Engineer: The target is an ester cyclase from Bacteroidota: MIAIDSKKFVQEYFDAISGKPKTPALLGEYISDAELIEHIMVFENAFPNYDLLADDFICEDNKVVVRARAKGKHQGDLMGIAPTGMPIDLPFVIIYEISNEKISKGWLFYDSKVLMDQLGLGSSN

The starting minibinder is: SKFPIDFSSGDSPYFAGLITFRILYLFARASPEDQEELRRMVAEAKRKADPEGQAVASEIERLIQ

Modelled complex:
């Protein structure tokens, strides 16, 4: 049973941060899981102001599954890799658990080879 | 190890994708000897991991063969 509209909550969260500078304070309004905040800050550093675009929602109880895309330009360090200037449009799926009106846990899935190829770092040759 | 990556983060529900990305980057640029070392490190991490980490390690093994 959902104490709040979990789909609406996650849509509001995406709307609040998509295309905008992301900070721990802003993220903390929606997220209690420090590990998720840390991960988002790694991506924000590499892709300043990246977009989060929700394509599909599946909700049950306190879980929300989002099929989405992350869009940005590689303009900062990413895991020790200097900015390439390349754009990304990275499909991903994330599962959120919502507890105490915040995202308290989640699981993120995407194809890392797609990320590498979009940045021009792949070994397609 | 001689590869500056943290395989323990492969158990993370969020960082698996970035760890995989970094391993692919290193593998593509590694000597054959370093590629073999990366394979051994991934196999070791798989052995030590919980089921979620094992799934991440298995995908990495497939990608670096």
């Amino acid at each position: 049973m959902i104490a709040i509209d979990s789909k609406k909550f996650v849509q509001e969260y995406f709307d609040a941060i998509s295309g905008k500078p992301k900070t721990p304070a802003l993220l903390g309004e929606y997220i209690s899981d420090a590990e998720l905040i840390e991960h988002i800050m790694v991506f924000e550093n590499a892709f300043p102001n990246y977009d989060l675009l929700a394509d599909d929602f599946i909700c049950e109880d306190n879980k929300v599954v989002v099929r989405a895309r992350a869009k940005g330009k590689h303009q900062g360090d990413l895991m020790g890799i200097a900015p390439t200037g390349m754009p990304i449009d990275l499909p991903f799926v994330i599962i959120y658990e919502i507890s105490n009106e915040k995202i308290s846990k989640g699981w993120l899935f995407y194809d890392s080879k797609v990320l590498m190829d979009q940045l021009g770092l792949g070994s397609s040759n | 190890s001689k590869f500056p990556i943290d395989f323990s983060s492969g158990d993370s529900p969020y960082f698996a994708g970035l760890i995989t990305f970094r391993i692919l980057y290193l593998f593509a640029r590694a000597s054959p000897e370093d590629q073999e070392e990366l394979r051994r490190m991934v196999a070791e991490a798989k052995r030590k991991a919980d089921p979620e980490g094992q799934a991440v390690a298995s995908e990495i093994e497939r990608l670096i063969q």

What does the site look like?

Analyst: Every structure and binding outcome here is computed, not measured. Binder loop residues S12, P13 and Y14 meet the target around D33, E35, H39 and the G106–L108 strand. The binder's second helix covers a largely hydrophobic surface, with L18 against target F43 and M79, and F21 among target L78, I81, L115, M116, L119 and L121.

Engineer: What would you expect from E52->S in the binder?

Analyst: Roughly unchanged predicted binding. Neither side chain makes a lasting target contact from this spot in the fourth helix. The start remains the working design.

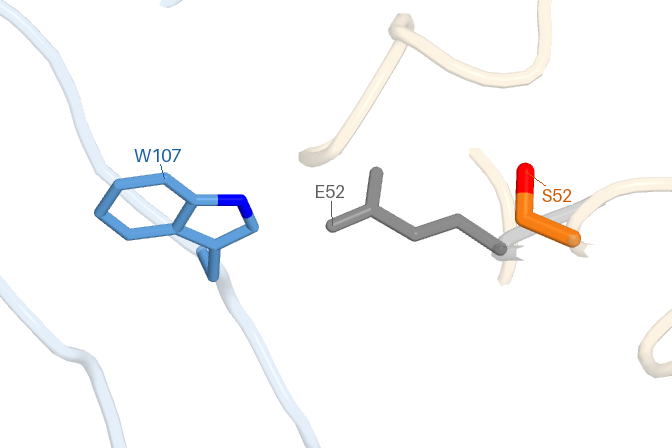
E52->S with target W107, showing the old side chain in gray, the new in orange and the target in blue. Here and below, any dashes link polar atoms that lie close in one sampled model; the description keeps to bonds found in a majority of the models.

Engineer: Y25->V: good idea or bad idea for binding?

Analyst: Good idea; predicted affinity rises. On the second helix, valine keeps tyrosine's contacts with target I81 and L121 and adds M116. Binder L18 also gains target L78, and binder A28 reaches target S123. A smaller hydrophobic side chain may let the helix settle more snugly. V25 joins the working design.

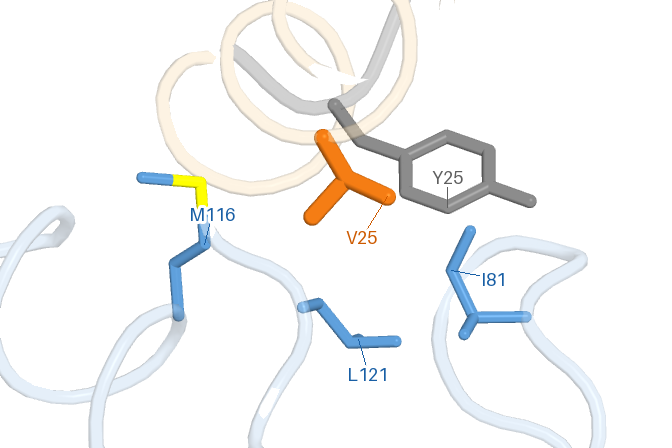
Y25->V with target I81, M116 and L121.

Engineer: Which way does affinity move with L18->W + R22->W?

Analyst: Sharply downward in the prediction, so neither is kept. Binder W18 adds contacts with target H39, V42 and L115 but loses the backbone hydrogen bond to Y110. W22 only grazes target M79, where arginine both packed and hydrogen-bonded. The bulky rings may disturb how the second helix sits, though neither can be blamed alone.

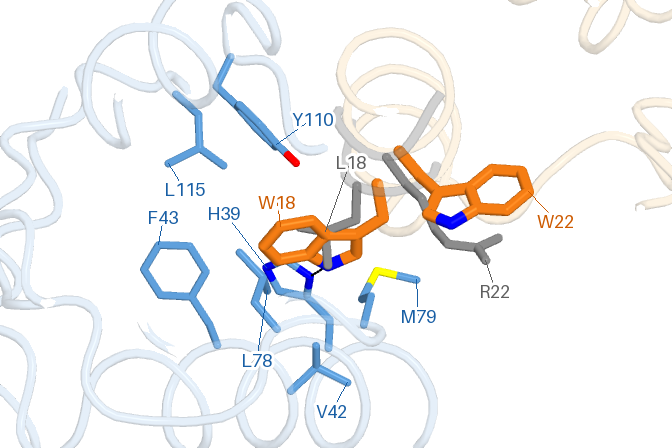
L18->W + R22->W with target H39, V42, F43, L78, M79, Y110 and L115.

Engineer: Would skipping S12->A + F15->L mean missing a better binder?

Analyst: No, skip it; predicted binding declines. Alanine lacks the hydroxyl that bonds to target E35. Leucine merely brushes target H39, whereas phenylalanine lies against E38, H39 and V42. Binder P13 also loses its backbone bond to target L108. Either mutation, or both, could be responsible.

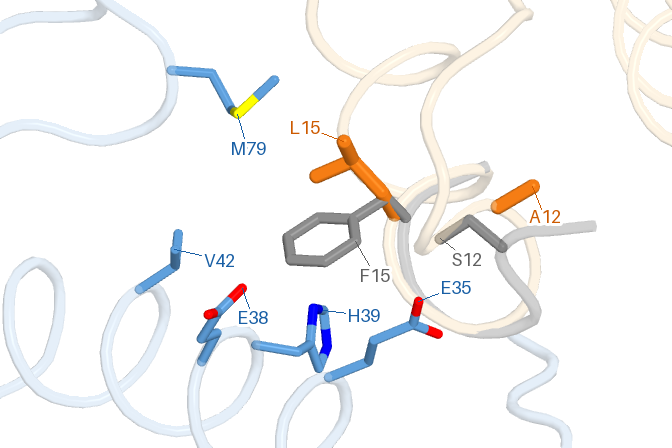
S12->A + F15->L with target E35, E38, H39, V42 and M79.

Engineer: Is binding impaired by I19->L?

Analyst: No, it is predicted to improve, and L19 is carried forward. The contacts don't explain why: this second-helix isoleucine only skims target M79, and leucine has no consistent target partner.

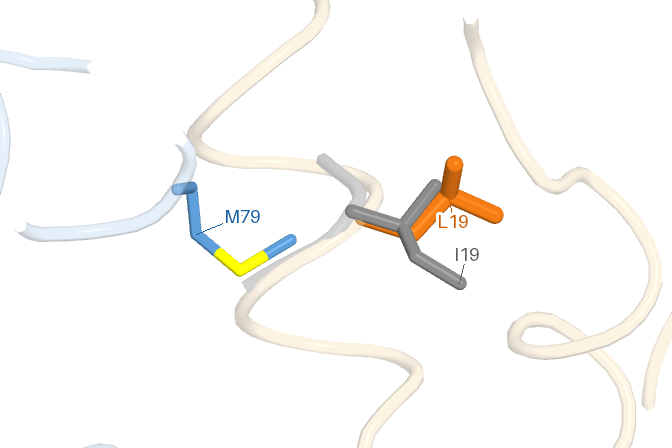
I19->L with target M79.

Engineer: What should I expect from E61->Q?

Analyst: About the same computed binding. Both residues sit in the fourth helix without engaging the target, so removing the charge seems to matter little. E61 stays.

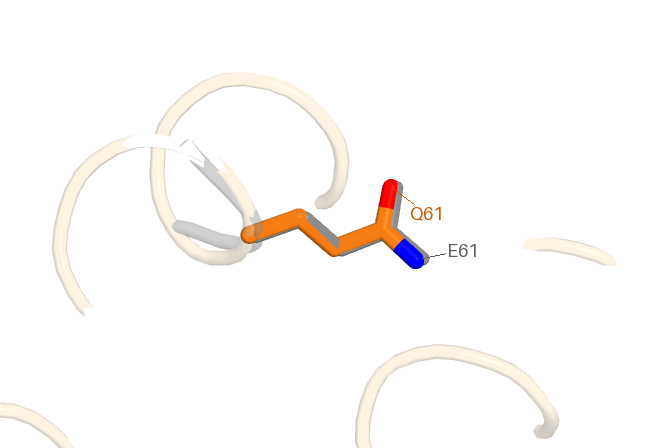
E61->Q, with no target residue near enough to draw.

Engineer: Is A28->S a good or bad idea?

Analyst: Neither, really; predicted binding holds steady. This second-helix position trades packing against target S123 for a hydrogen bond to the backbone of L121, apparently an even exchange. A28 stays.

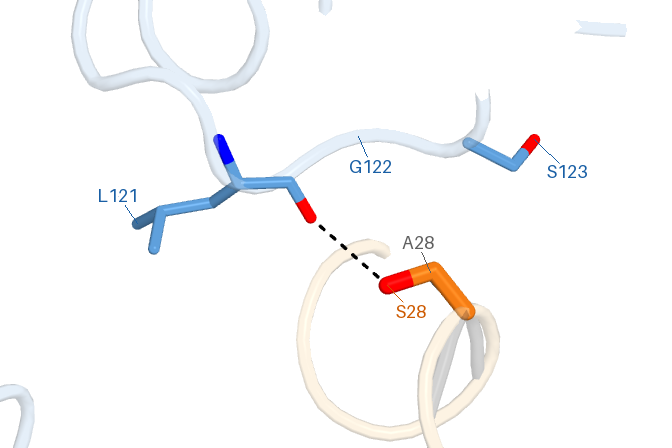
A28->S with target L121, G122 and S123.

Engineer: Where does Y14->L take the affinity?

Analyst: Downward, as modelled. Leucine still touches target E35, L36 and H39, but loses tyrosine's hydrogen bonds to target D33 and the G106 backbone. Next door, binder P13 loses its hold on target W107 and L108. Tyrosine's reach and hydroxyl probably anchor the loop, and the working design keeps it.

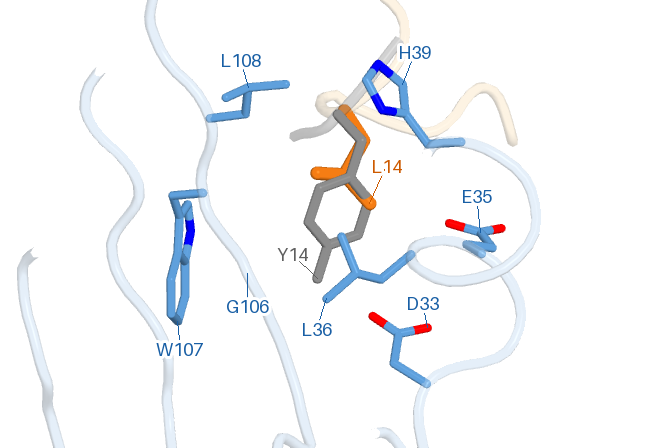
Y14->L with target D33, E35, L36, H39 and G106–L108.

Engineer: If I left out S9->L + R22->K, would I miss a better binder?

Analyst: Yes; the pair is predicted to bind better, and both enter the working design. In the first helix, L9 lightly touches target M79, where serine had no stable contact. K22 packs against M79 as arginine does and adds a hydrogen bond to its backbone. Arginine makes that bond in the starting design too, however, and this step isolates neither mutation.

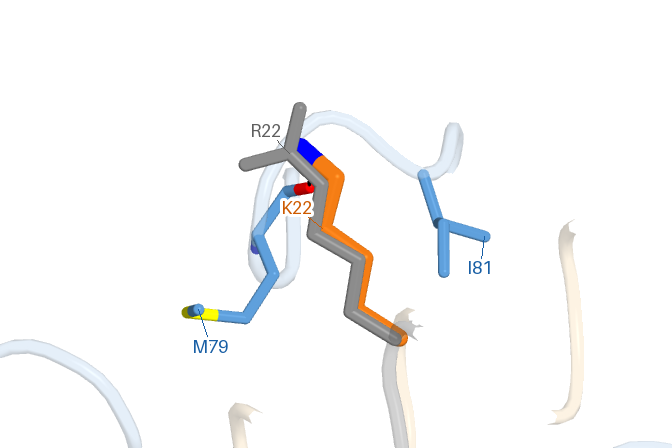
R22->K with target M79 and I81.

Engineer: Does T20->H impair binding?

Analyst: Yes, in the prediction. Threonine rests against target S112 from the second helix, while histidine hardly makes contact. The larger ring may fit poorly beside that small serine. T20 stays.

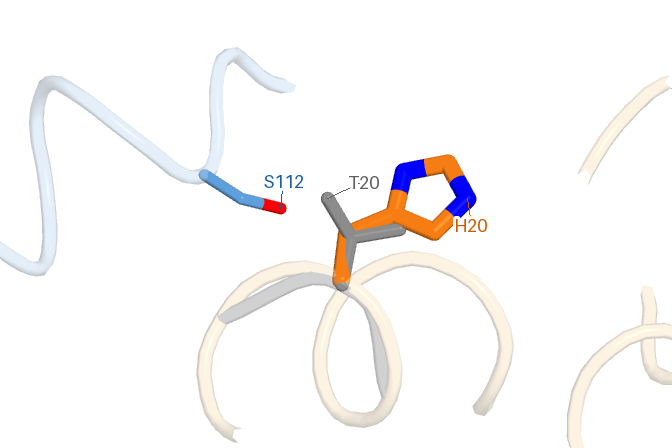
T20->H with target S112.

Engineer: What would you expect with L24->F?

Analyst: Expect weaker binding, so L24 stays. Both side chains reach from the second helix to target S112, K113 and M116, leaving no lost contact to explain the drop. Perhaps a flat, rigid ring matches this surface less well.

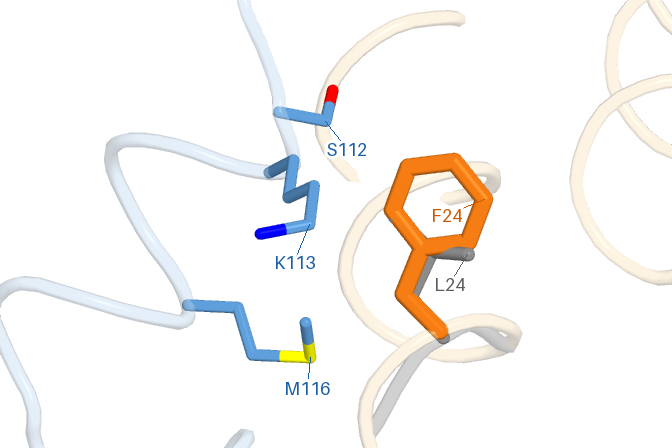
L24->F with target S112, K113 and M116.

Engineer: G17->L: good idea or bad?

Analyst: Bad; predicted binding falls steeply. Leucine keeps the backbone bond to target S112 and adds packing against L108, F109 and Y110. But binder P13 loses target W107 and L108, and binder Y14 stops packing against target D33. A side chain here on the second helix probably wedges the neighbouring loop out of place. G17 stays.

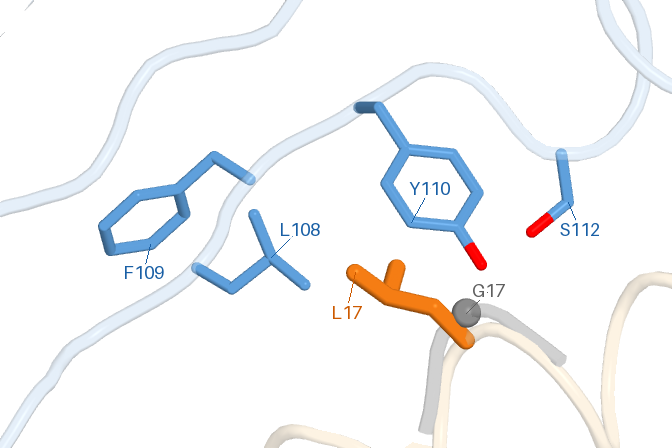
G17->L with target L108, F109, Y110 and S112.

Engineer: Which direction does affinity go with Y14->L + L24->E?

Analyst: Predicted affinity goes down, and neither is adopted. L14 again lacks the hydrogen bonds to target D33 and G106. E24 bonds to target S112 and still touches M116 but loses K113, while binder G17 loses its own bond to S112. Since Y14->L is already unfavorable alone, glutamate's share is unclear.

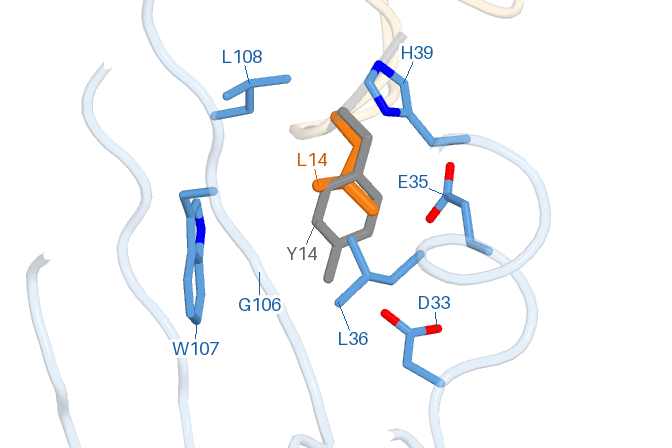
Y14->L with target D33, E35, L36, H39 and G106–L108.

Engineer: Would passing over T20->L cost me a better binder?

Analyst: No; computed binding declines, and T20 stays. Both residues pack against target S112, so the contacts give no clear reason. Taken with histidine, this suggests a preference for threonine's small size or its hydroxyl.

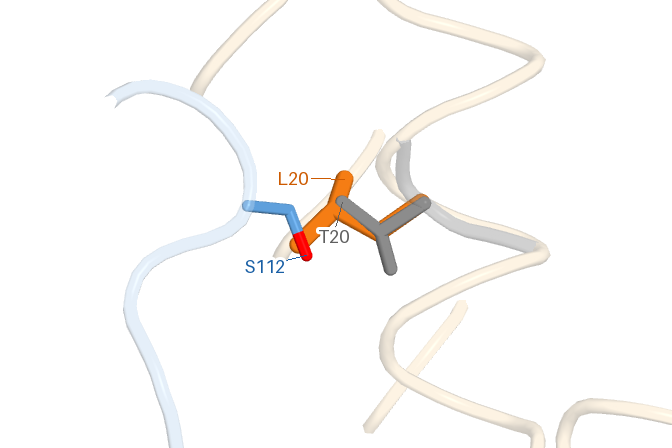
T20->L with target S112.

Engineer: Is binding impaired by R29->Y?

Analyst: No, it is predicted to be preserved. Both second-helix side chains lie against target L121, and the hydrogen bond simply moves from the backbone of L121 to that of G122. R29 stays.

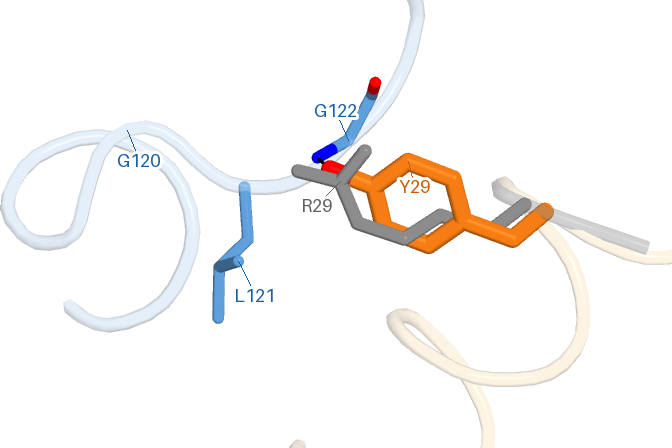
R29->Y with target G120, L121 and G122.

Engineer: What would you expect from R29->Q?

Analyst: Much the same predicted binding, so the working design is unchanged. Glutamine gives up the hydrogen bond and only grazes target L121, suggesting that this contact contributes little.

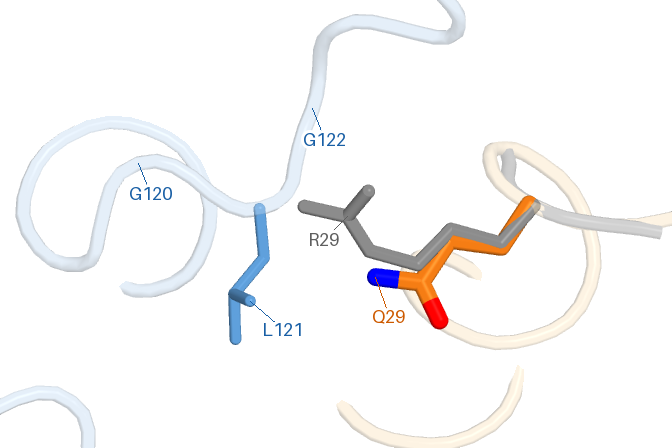
R29->Q with target G120, L121 and G122.

Engineer: Which design ranks highest overall?

Analyst: The one carrying S9->L + I19->L + R22->K + Y25->V. It is predicted to bind far better than the start, with a confidently modelled interface: SKFPIDFSLGDSPYFAGLLTFKILVLFARASPEDQEELRRMVAEAKRKADPEGQAVASEIERLIQ

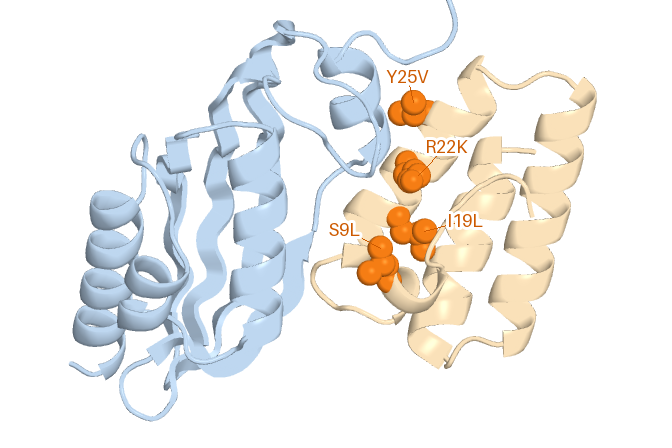
The final complex, with the target pale blue, the binder pale orange and side chains that differ from the start as orange spheres.

Engineer: So what does this target want from a binder?

Analyst: The predictions favor a hydrogen-bonded loop followed by a closely fitting, mostly hydrophobic helix. In the binder's loop, that means tyrosine at 14 bridging target D33 and G106, with P13 bonded to the L108 backbone. S12 and F15, changed only as a pair, are worth keeping against the target helix bearing E35 and H39.

Along the binder's helix, they favor glycine at 17, threonine at 20, leucine at 24 and compact valine at 25. L18 and F21 cover the hydrophobic patch, although F21 is never varied. L19 helps for unclear reasons, and K22 with L9 is favored near target M79. The mutations tried at binder positions 28, 29, 52 and 61 make little difference.

The predictions argue against added bulk at 17, 20 or 24, paired tryptophans at 18 and 22, and giving up the loop's hydrogen bonds, even in exchange for more packing.